# Reading a nanobody interface, one mutant at a time

The target is a carboxymuconolactone decarboxylase-like domain-containing protein from Myxococcales, and the binder is a nanobody (VHH).

Target sequence: MSRISIPTADTAPAATRPVLQTLQRKLGRVPNLYATIGHSPGALQSMLAWEEALSRSRTISRREREQLNLHVSELNGCGYCISAHSAIGKSLGLSEQDIEAARVGAGANARENAILALARRVVRTGGHGAGGELVRAREAGLSEAEVVDVIAAVSLRSFTNAVAVIAQTELDWPKAPALPEA

Starting nanobody: QVQLVESGGGVVQPGRSLRLSCAASGFTLSKYIVGWYRQAPGKQRELVASIALFNGETNYADSVKGRFTISRDNSKNTMYLQMNSLKPEDTAVYYCARDSDWDAILDDEYDYWGQGTQVTVSS

Residues are numbered sequentially along each chain, not by an antibody scheme. The site on the target is mostly helical. One helix ends in R25, K26 and L27 and runs into a loop at G28 and R29. Others supply a mixed charged patch (E51, E52, R56, R62, R65, E66) and a largely nonpolar stretch (A87, I88, S91, L92), while W173 and P174 come from another loop.

All structures and outcomes here are computed predictions, not measurements. Each mutant is compared with the reference, the best design so far, which is initially the starting nanobody. Substitutions are always in the binder, whose three binding loops are CDR1, CDR2 and CDR3.

## 1. D103→P + A104→I + L106→Y

All three positions lie in CDR3. D103 forms a salt bridge with target R62 but sits near the like charges of E51 and E66. Binder A104 rests against target E52, and L106 against target V19, Q45 and L48.

With these substitutions in place, the target is predicted to be engaged worse than by the reference. The mutant has no reliably modelled binding position, so its contacts cannot be read. Proline may restrict the loop, or the larger side chains may crowd it.

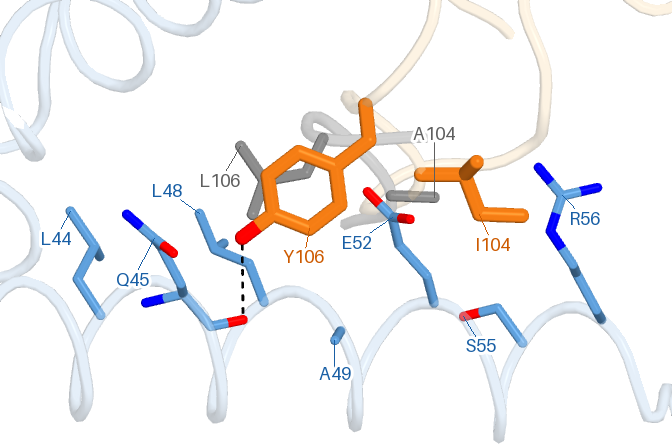
L106→Y and A104→I near target Q45, L48, A49 and E52, with old side chains in gray, new ones in orange and target residues in blue. Dashes in these pictures mark polar contacts in a single prediction; the text follows the consensus of the predictions, so the two can differ.

## 2. K31→N + D103→R

K31, in CDR1, only grazes target S91. Binder D103 still pairs with target R62, close to acidic E51 and E66.

Where these substitutions are made, predicted affinity climbs sharply, and this mutant becomes the reference. N31 hydrogen-bonds to the backbone of target S91, lies against L92, and uses its own backbone to bond with R62. Binder R103 makes salt bridges with target E51 and E66, although R65 and R157 are nearby. Turning repulsion into attraction probably helps, as may the closer fit of CDR1, but this mutant cannot divide the credit.

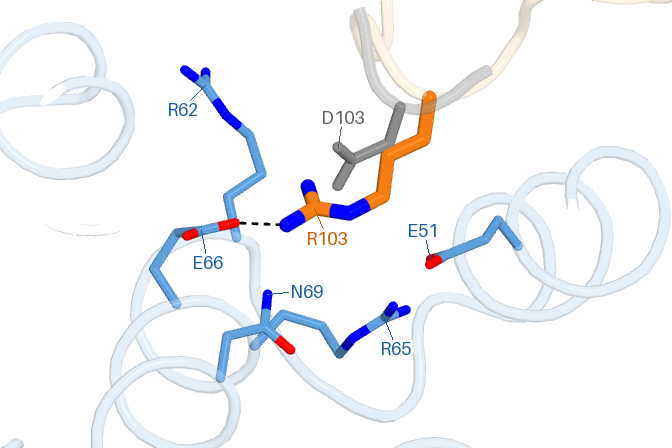
D103→R among target E51, R62, R65, E66 and N69.

## 3. R103→T + A104→V

R103 bridges target E51 and E66. Its neighbor A104 touches target E52 and makes a backbone hydrogen bond to K26.

The way I read the prediction, this pair is a loss for binding. V104 keeps alanine's contacts, whereas T103 merely brushes target E51, E52 and S55. The missing salt bridges are the likelier cause, since threonine is short and uncharged.

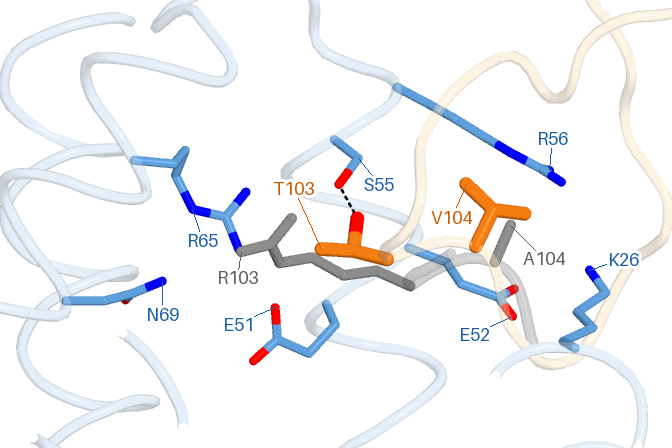
R103→T and A104→V with target K26, E51, E52 and S55.

## 4. E57→Y

E57, in CDR2, lies against G28 in the target's loop.

Owing to E57→Y, the modelled complex weakens. Tyrosine keeps that contact and also reaches target Q24. Meanwhile binder F54 trades target R29, A87 and P174 for L27, I88 and S91. The bulky ring may shift how CDR2 sits, and an added contact need not mean a better interface.

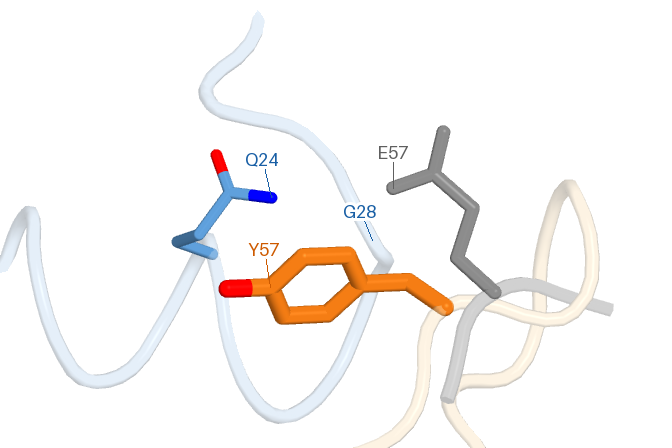
E57→Y beside target Q24 and G28.

## 5. R103→I

Here R103, the CDR3 partner of target E51 and E66, changes alone.

With R103→I in place, predicted binding is weaker than for the reference. Isoleucine still touches target E51 but can form neither salt bridge. This isolates arginine's advantage over a nonpolar side chain and suggests that its charge and reach matter.

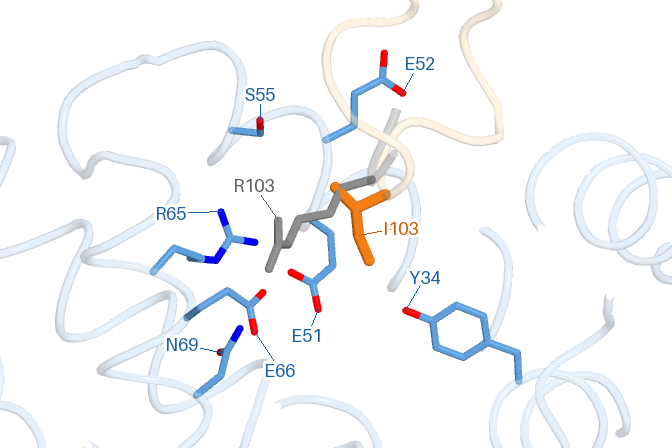
R103→I with target E51, E52, R65 and E66.

## 6. S30→Q + N31→G + D101→S

In CDR1, S30 skims target S91, while N31 engages R62, S91 and L92. In CDR3, D101 hydrogen-bonds to target S55 and, through its backbone, to K26.

After these substitutions, computed affinity is far lower. Q30 remains peripheral, G31 keeps only the backbone bond to target R62, and S101 keeps only the bond to target S55. Binder L53 also leaves target S91 and L92. A looser hold on that helix is a plausible cause, though the change at 101 may contribute.

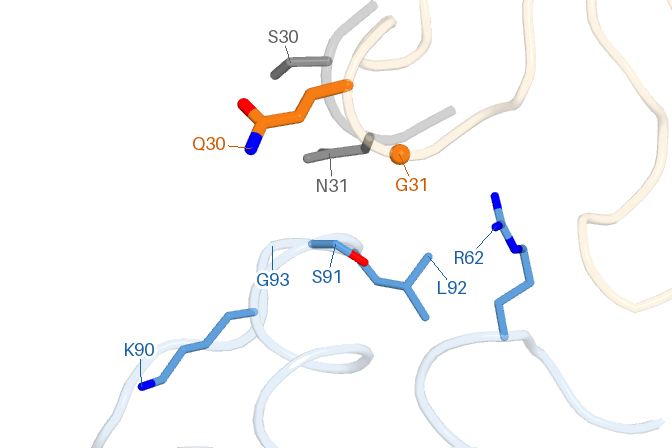
N31→G and S30→Q near target R62, S91 and L92.

## 7. Y32→D + F54→Y + R103→D

Y32, in CDR1, hydrogen-bonds to target R62. F54, in CDR2, pairs backbones with target L27 and nestles among R29, A87, W173 and P174. Binder R103 holds target E51 and E66.

With this trio in place, the target is expected to be engaged far worse than by the reference. No dependable arrangement of the complex emerges. Aspartate at 103 presumably restores the repulsion with the glutamates, but either aromatic change could add to the damage.

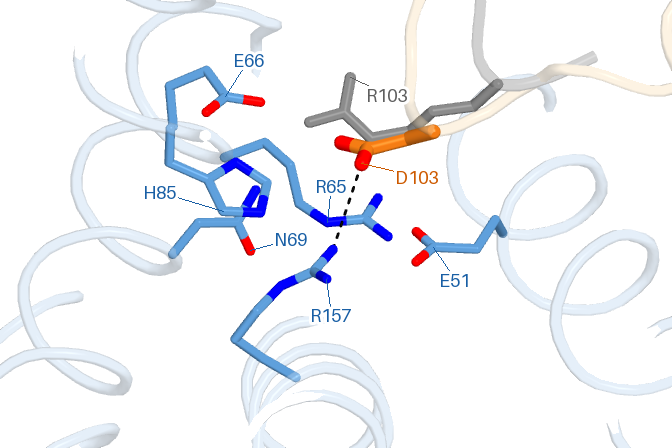
R103→D with target E51, R65, E66 and R157.

## 8. A52→R

A52 is a small CDR2 residue in contact with target L27.

Where A52→R is made, predicted affinity falls steeply, and the binder can no longer be placed with confidence. Because this is the only substitution, it bears the responsibility. A long, charged side chain probably cannot fit where CDR2 approaches the target so closely.

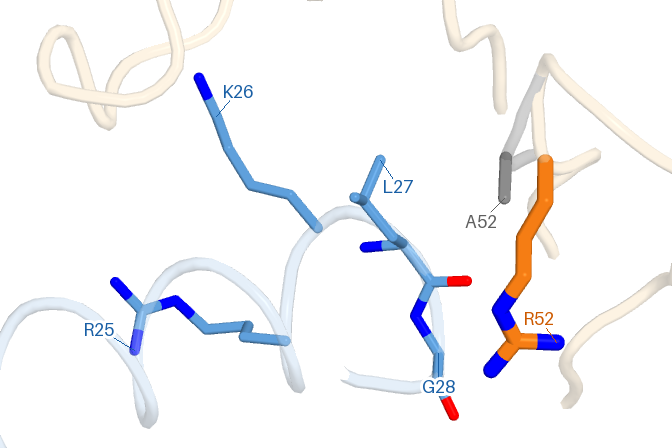
A52→R beside target R25, K26, L27 and G28.

## 9. L53→Y + F54→Y

These CDR2 residues form backbone-to-backbone hydrogen bonds with target K26 and L27. The L53 side chain meets target L27, S91 and L92, and the F54 ring meets target R29, A87, W173 and P174.

As I see it, the two tyrosines are a large predicted loss for binding. The mutant's placement is too uncertain to give contacts. Extra bulk at 53, or a hydroxyl buried without a partner at either position, could disrupt the fit.

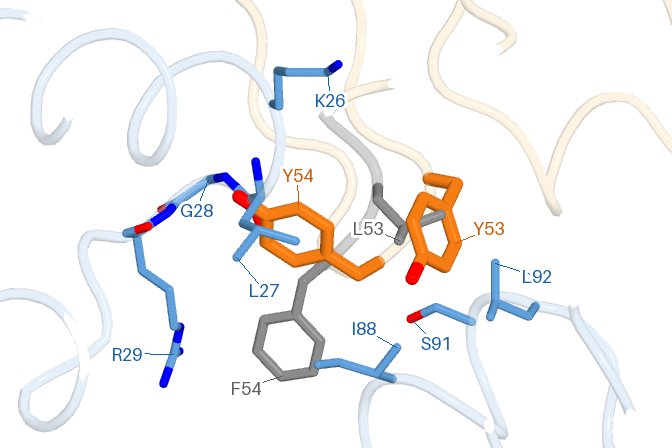
F54→Y and L53→Y, laid onto the reference's pose, with target K26, L27, R29, S91 and L92.

## 10. N31→D + I33→E

Both sit in CDR1. N31 contacts target R62, S91 and L92, and I33 leans on target K26.

Owing to this pair, the modelled complex weakens greatly. E33 stays against target K26 and gains a salt bridge with R25, but D31 retains only a faint touch on target S91. Aspartate lacks asparagine's amide hydrogens and cannot donate a bond to a backbone carbonyl, which may explain part of the loss. The effect of E33 is not separated out.

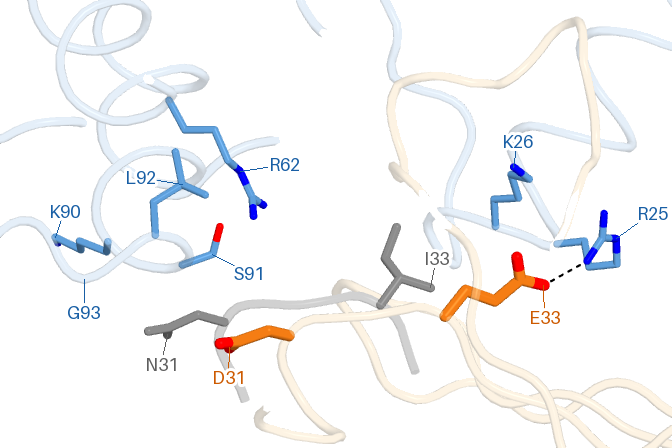
N31→D and I33→E with target R25, K26, R62, S91 and L92.

## 11. N55→G + R103→G

N55, in CDR2, has only glancing contact with target R29, while R103 pairs with target E51 and E66.

With both glycines in place, predicted binding is much weaker than for the reference. G55 makes no lasting contact, and G103 has a backbone hydrogen bond with target E52 instead of the salt bridges. Lost charge pairing and more flexible loops are both plausible costs.

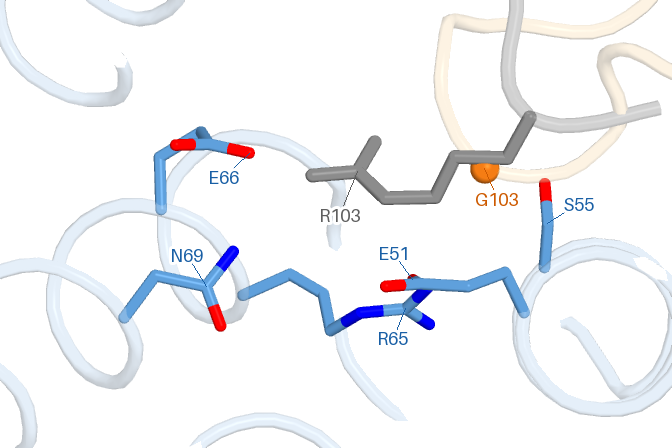
R103→G near target E51, S55, R65 and E66.

## 12. D99→S

D99, early in CDR3, forms a salt bridge with target K26.

After D99→S, expected affinity is lower. Serine finds no stable partner on the target, and binder L53 loses target S91 and L92. A negative charge seems useful beside this basic end of the target helix.

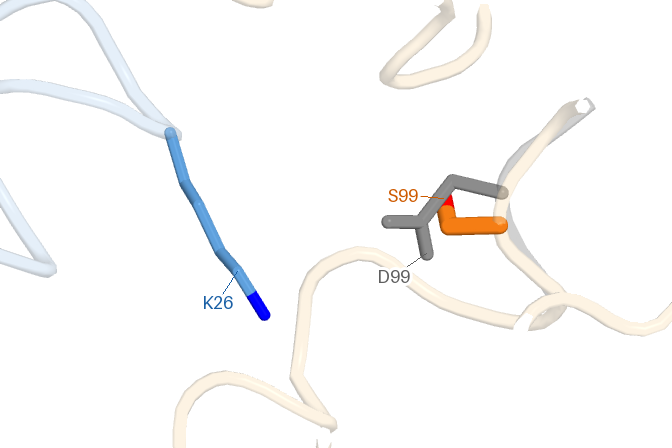
D99→S with target K26.

## 13. W102→L

W102, in CDR3, spreads its rings across target L27, Y34 and I88.

With W102→L in place, the target is engaged less well in the prediction than by the reference. Of those partners, leucine reaches only L27. Being hydrophobic is apparently not enough here: the side chain also needs the breadth to span separate helices.

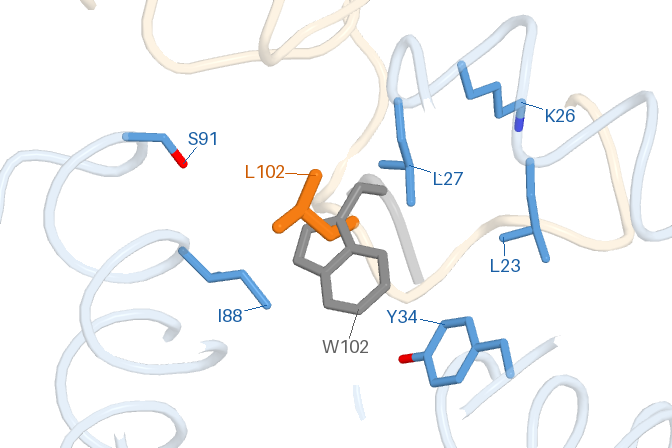
W102→L among target L23, L27, Y34 and I88.

## 14. N31→L + S50→D + E109→W

N31 hydrogen-bonds with target R62 and S91 and touches L92. S50, in CDR2, scarcely reaches target R25, and E109, in CDR3, has a salt bridge with target R56.

Where these substitutions are made, computed affinity slips. L31 keeps target L92 but loses both hydrogen bonds. D50 gains a salt bridge with target R25, while W109 exchanges its predecessor's charge pair for packing against target S55, R56 and R58. The lost polar contacts may outweigh the additions, though no single change can be blamed.

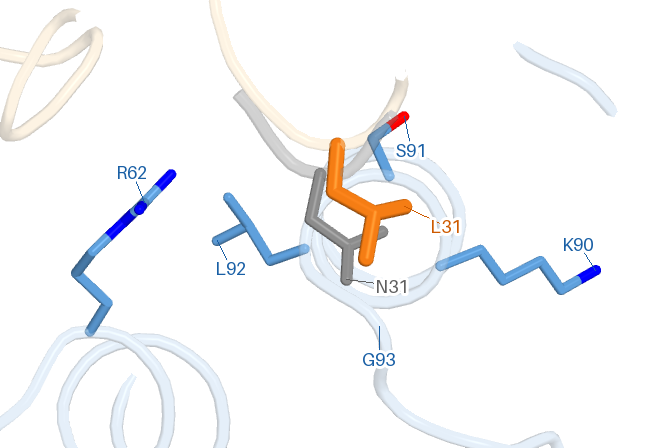
N31→L near target R62, S91 and L92.

## 15. L53→T + F54→H

L53 and F54 pair backbones with target K26 and L27, and their side chains cover a surface that includes target A87, L92 and W173.

To my eye, this pair is a heavy loss for predicted binding. No trustworthy bound structure results. Smaller, more polar residues fare badly here, as the tyrosines do, suggesting that at least one of these positions depends on a closely fitted nonpolar side chain.

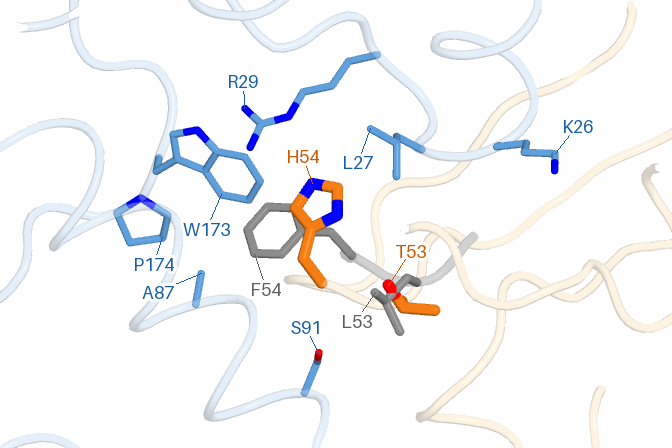
F54→H and L53→T with target L27, R29, A87, S91 and W173.

## 16. S30→N + E57→V + A104→V

S30 lightly touches target S91, and E57 rests on target G28. A104 contacts target E52 and bonds through its backbone to K26.

Owing to these substitutions, the modelled complex strengthens, and all three pass into the new reference. Each new residue keeps the same partners, so the contacts do not explain the gain. V104 also appears in mutant 3, which fits the idea that losing R103 is the problem there.

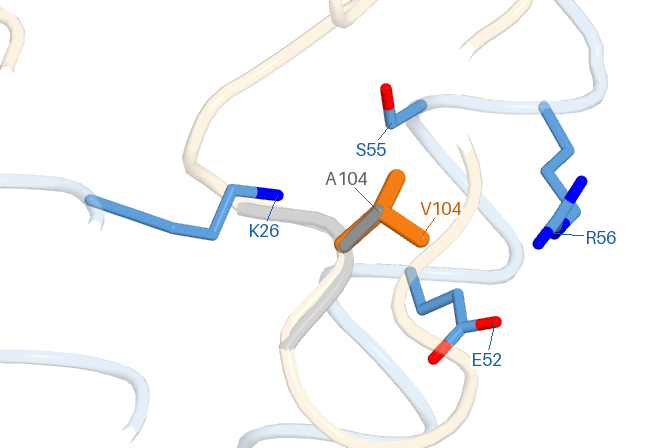
A104→V with target K26, E52, S55 and R56.

## 17. Y110→P

Y110, late in CDR3, makes only marginal contact with target R25.

With Y110→P in place, predicted binding is stronger than for the reference, and the substitution is kept. Proline has no persistent target contact of its own. Elsewhere in the loop, D99 switches its salt bridge from target K26 to R25, and binder S100 gains backbone and side-chain hydrogen bonds to target K26. Proline may act indirectly by shaping CDR3.

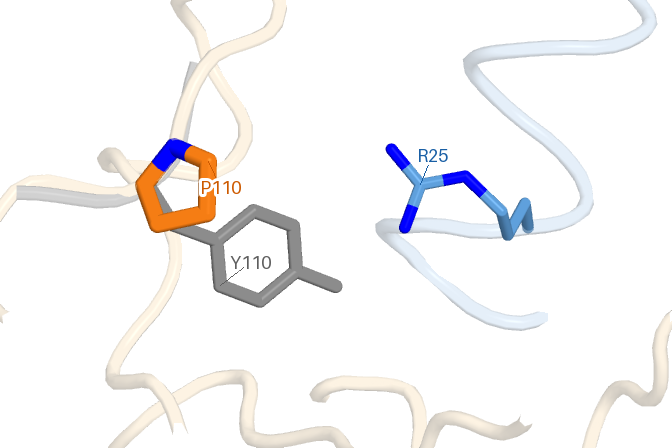
Y110→P near target R25.

## What this target wants from a binder

The best design overall is mutant 17, which carries S30→N + K31→N + E57→V + D103→R + A104→V + Y110→P. It is predicted to bind far better than the start, and its interface is modelled with confidence.

Final sequence: QVQLVESGGGVVQPGRSLRLSCAASGFTLNNYIVGWYRQAPGKQRELVASIALFNGVTNYADSVKGRFTISRDNSKNTMYLQMNSLKPEDTAVYYCARDSDWRVILDDEPDYWGQGTQVTVSS

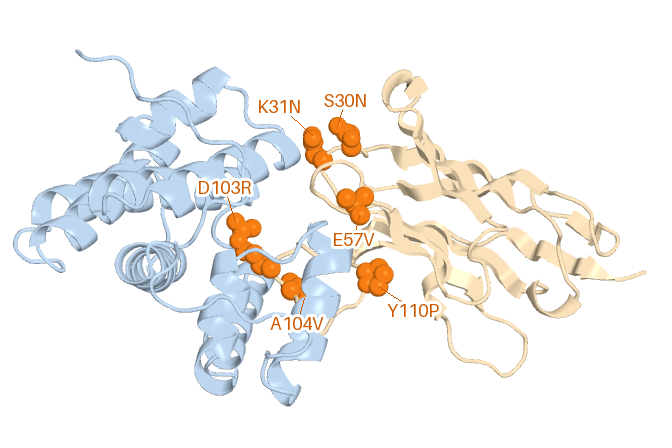
The whole final complex, with the target in pale blue, the binder in pale orange and side chains that differ from the start as orange spheres.

In CDR3, the predictions favor a long, positive side chain at 103 for target E51 and E66, a broad aromatic at 102 for target L27, Y34 and I88, and an acid at 99 for target R25 or K26. Proline at 110 helps without steady contact. Each of these preferences has support from a single substitution.

In CDR2, the predictions favor keeping 52 small, with leucine and phenylalanine at 53 and 54, where the binder's backbone pairs with the target's. In CDR1, they favor asparagine at 31, facing target S91 and L92. The evidence for 31, 53 and 54 comes from combined substitutions, as does that for N30, V57 and V104, so it is less specific.

The predictions argue against acidic or short neutral residues at 103, arginine at 52, tyrosine at 57, a smaller side chain at 102, and more polar replacements for the 53–54 pair. They also counsel against giving up established contacts to gain a new one, since several mutants add a contact and still fare worse.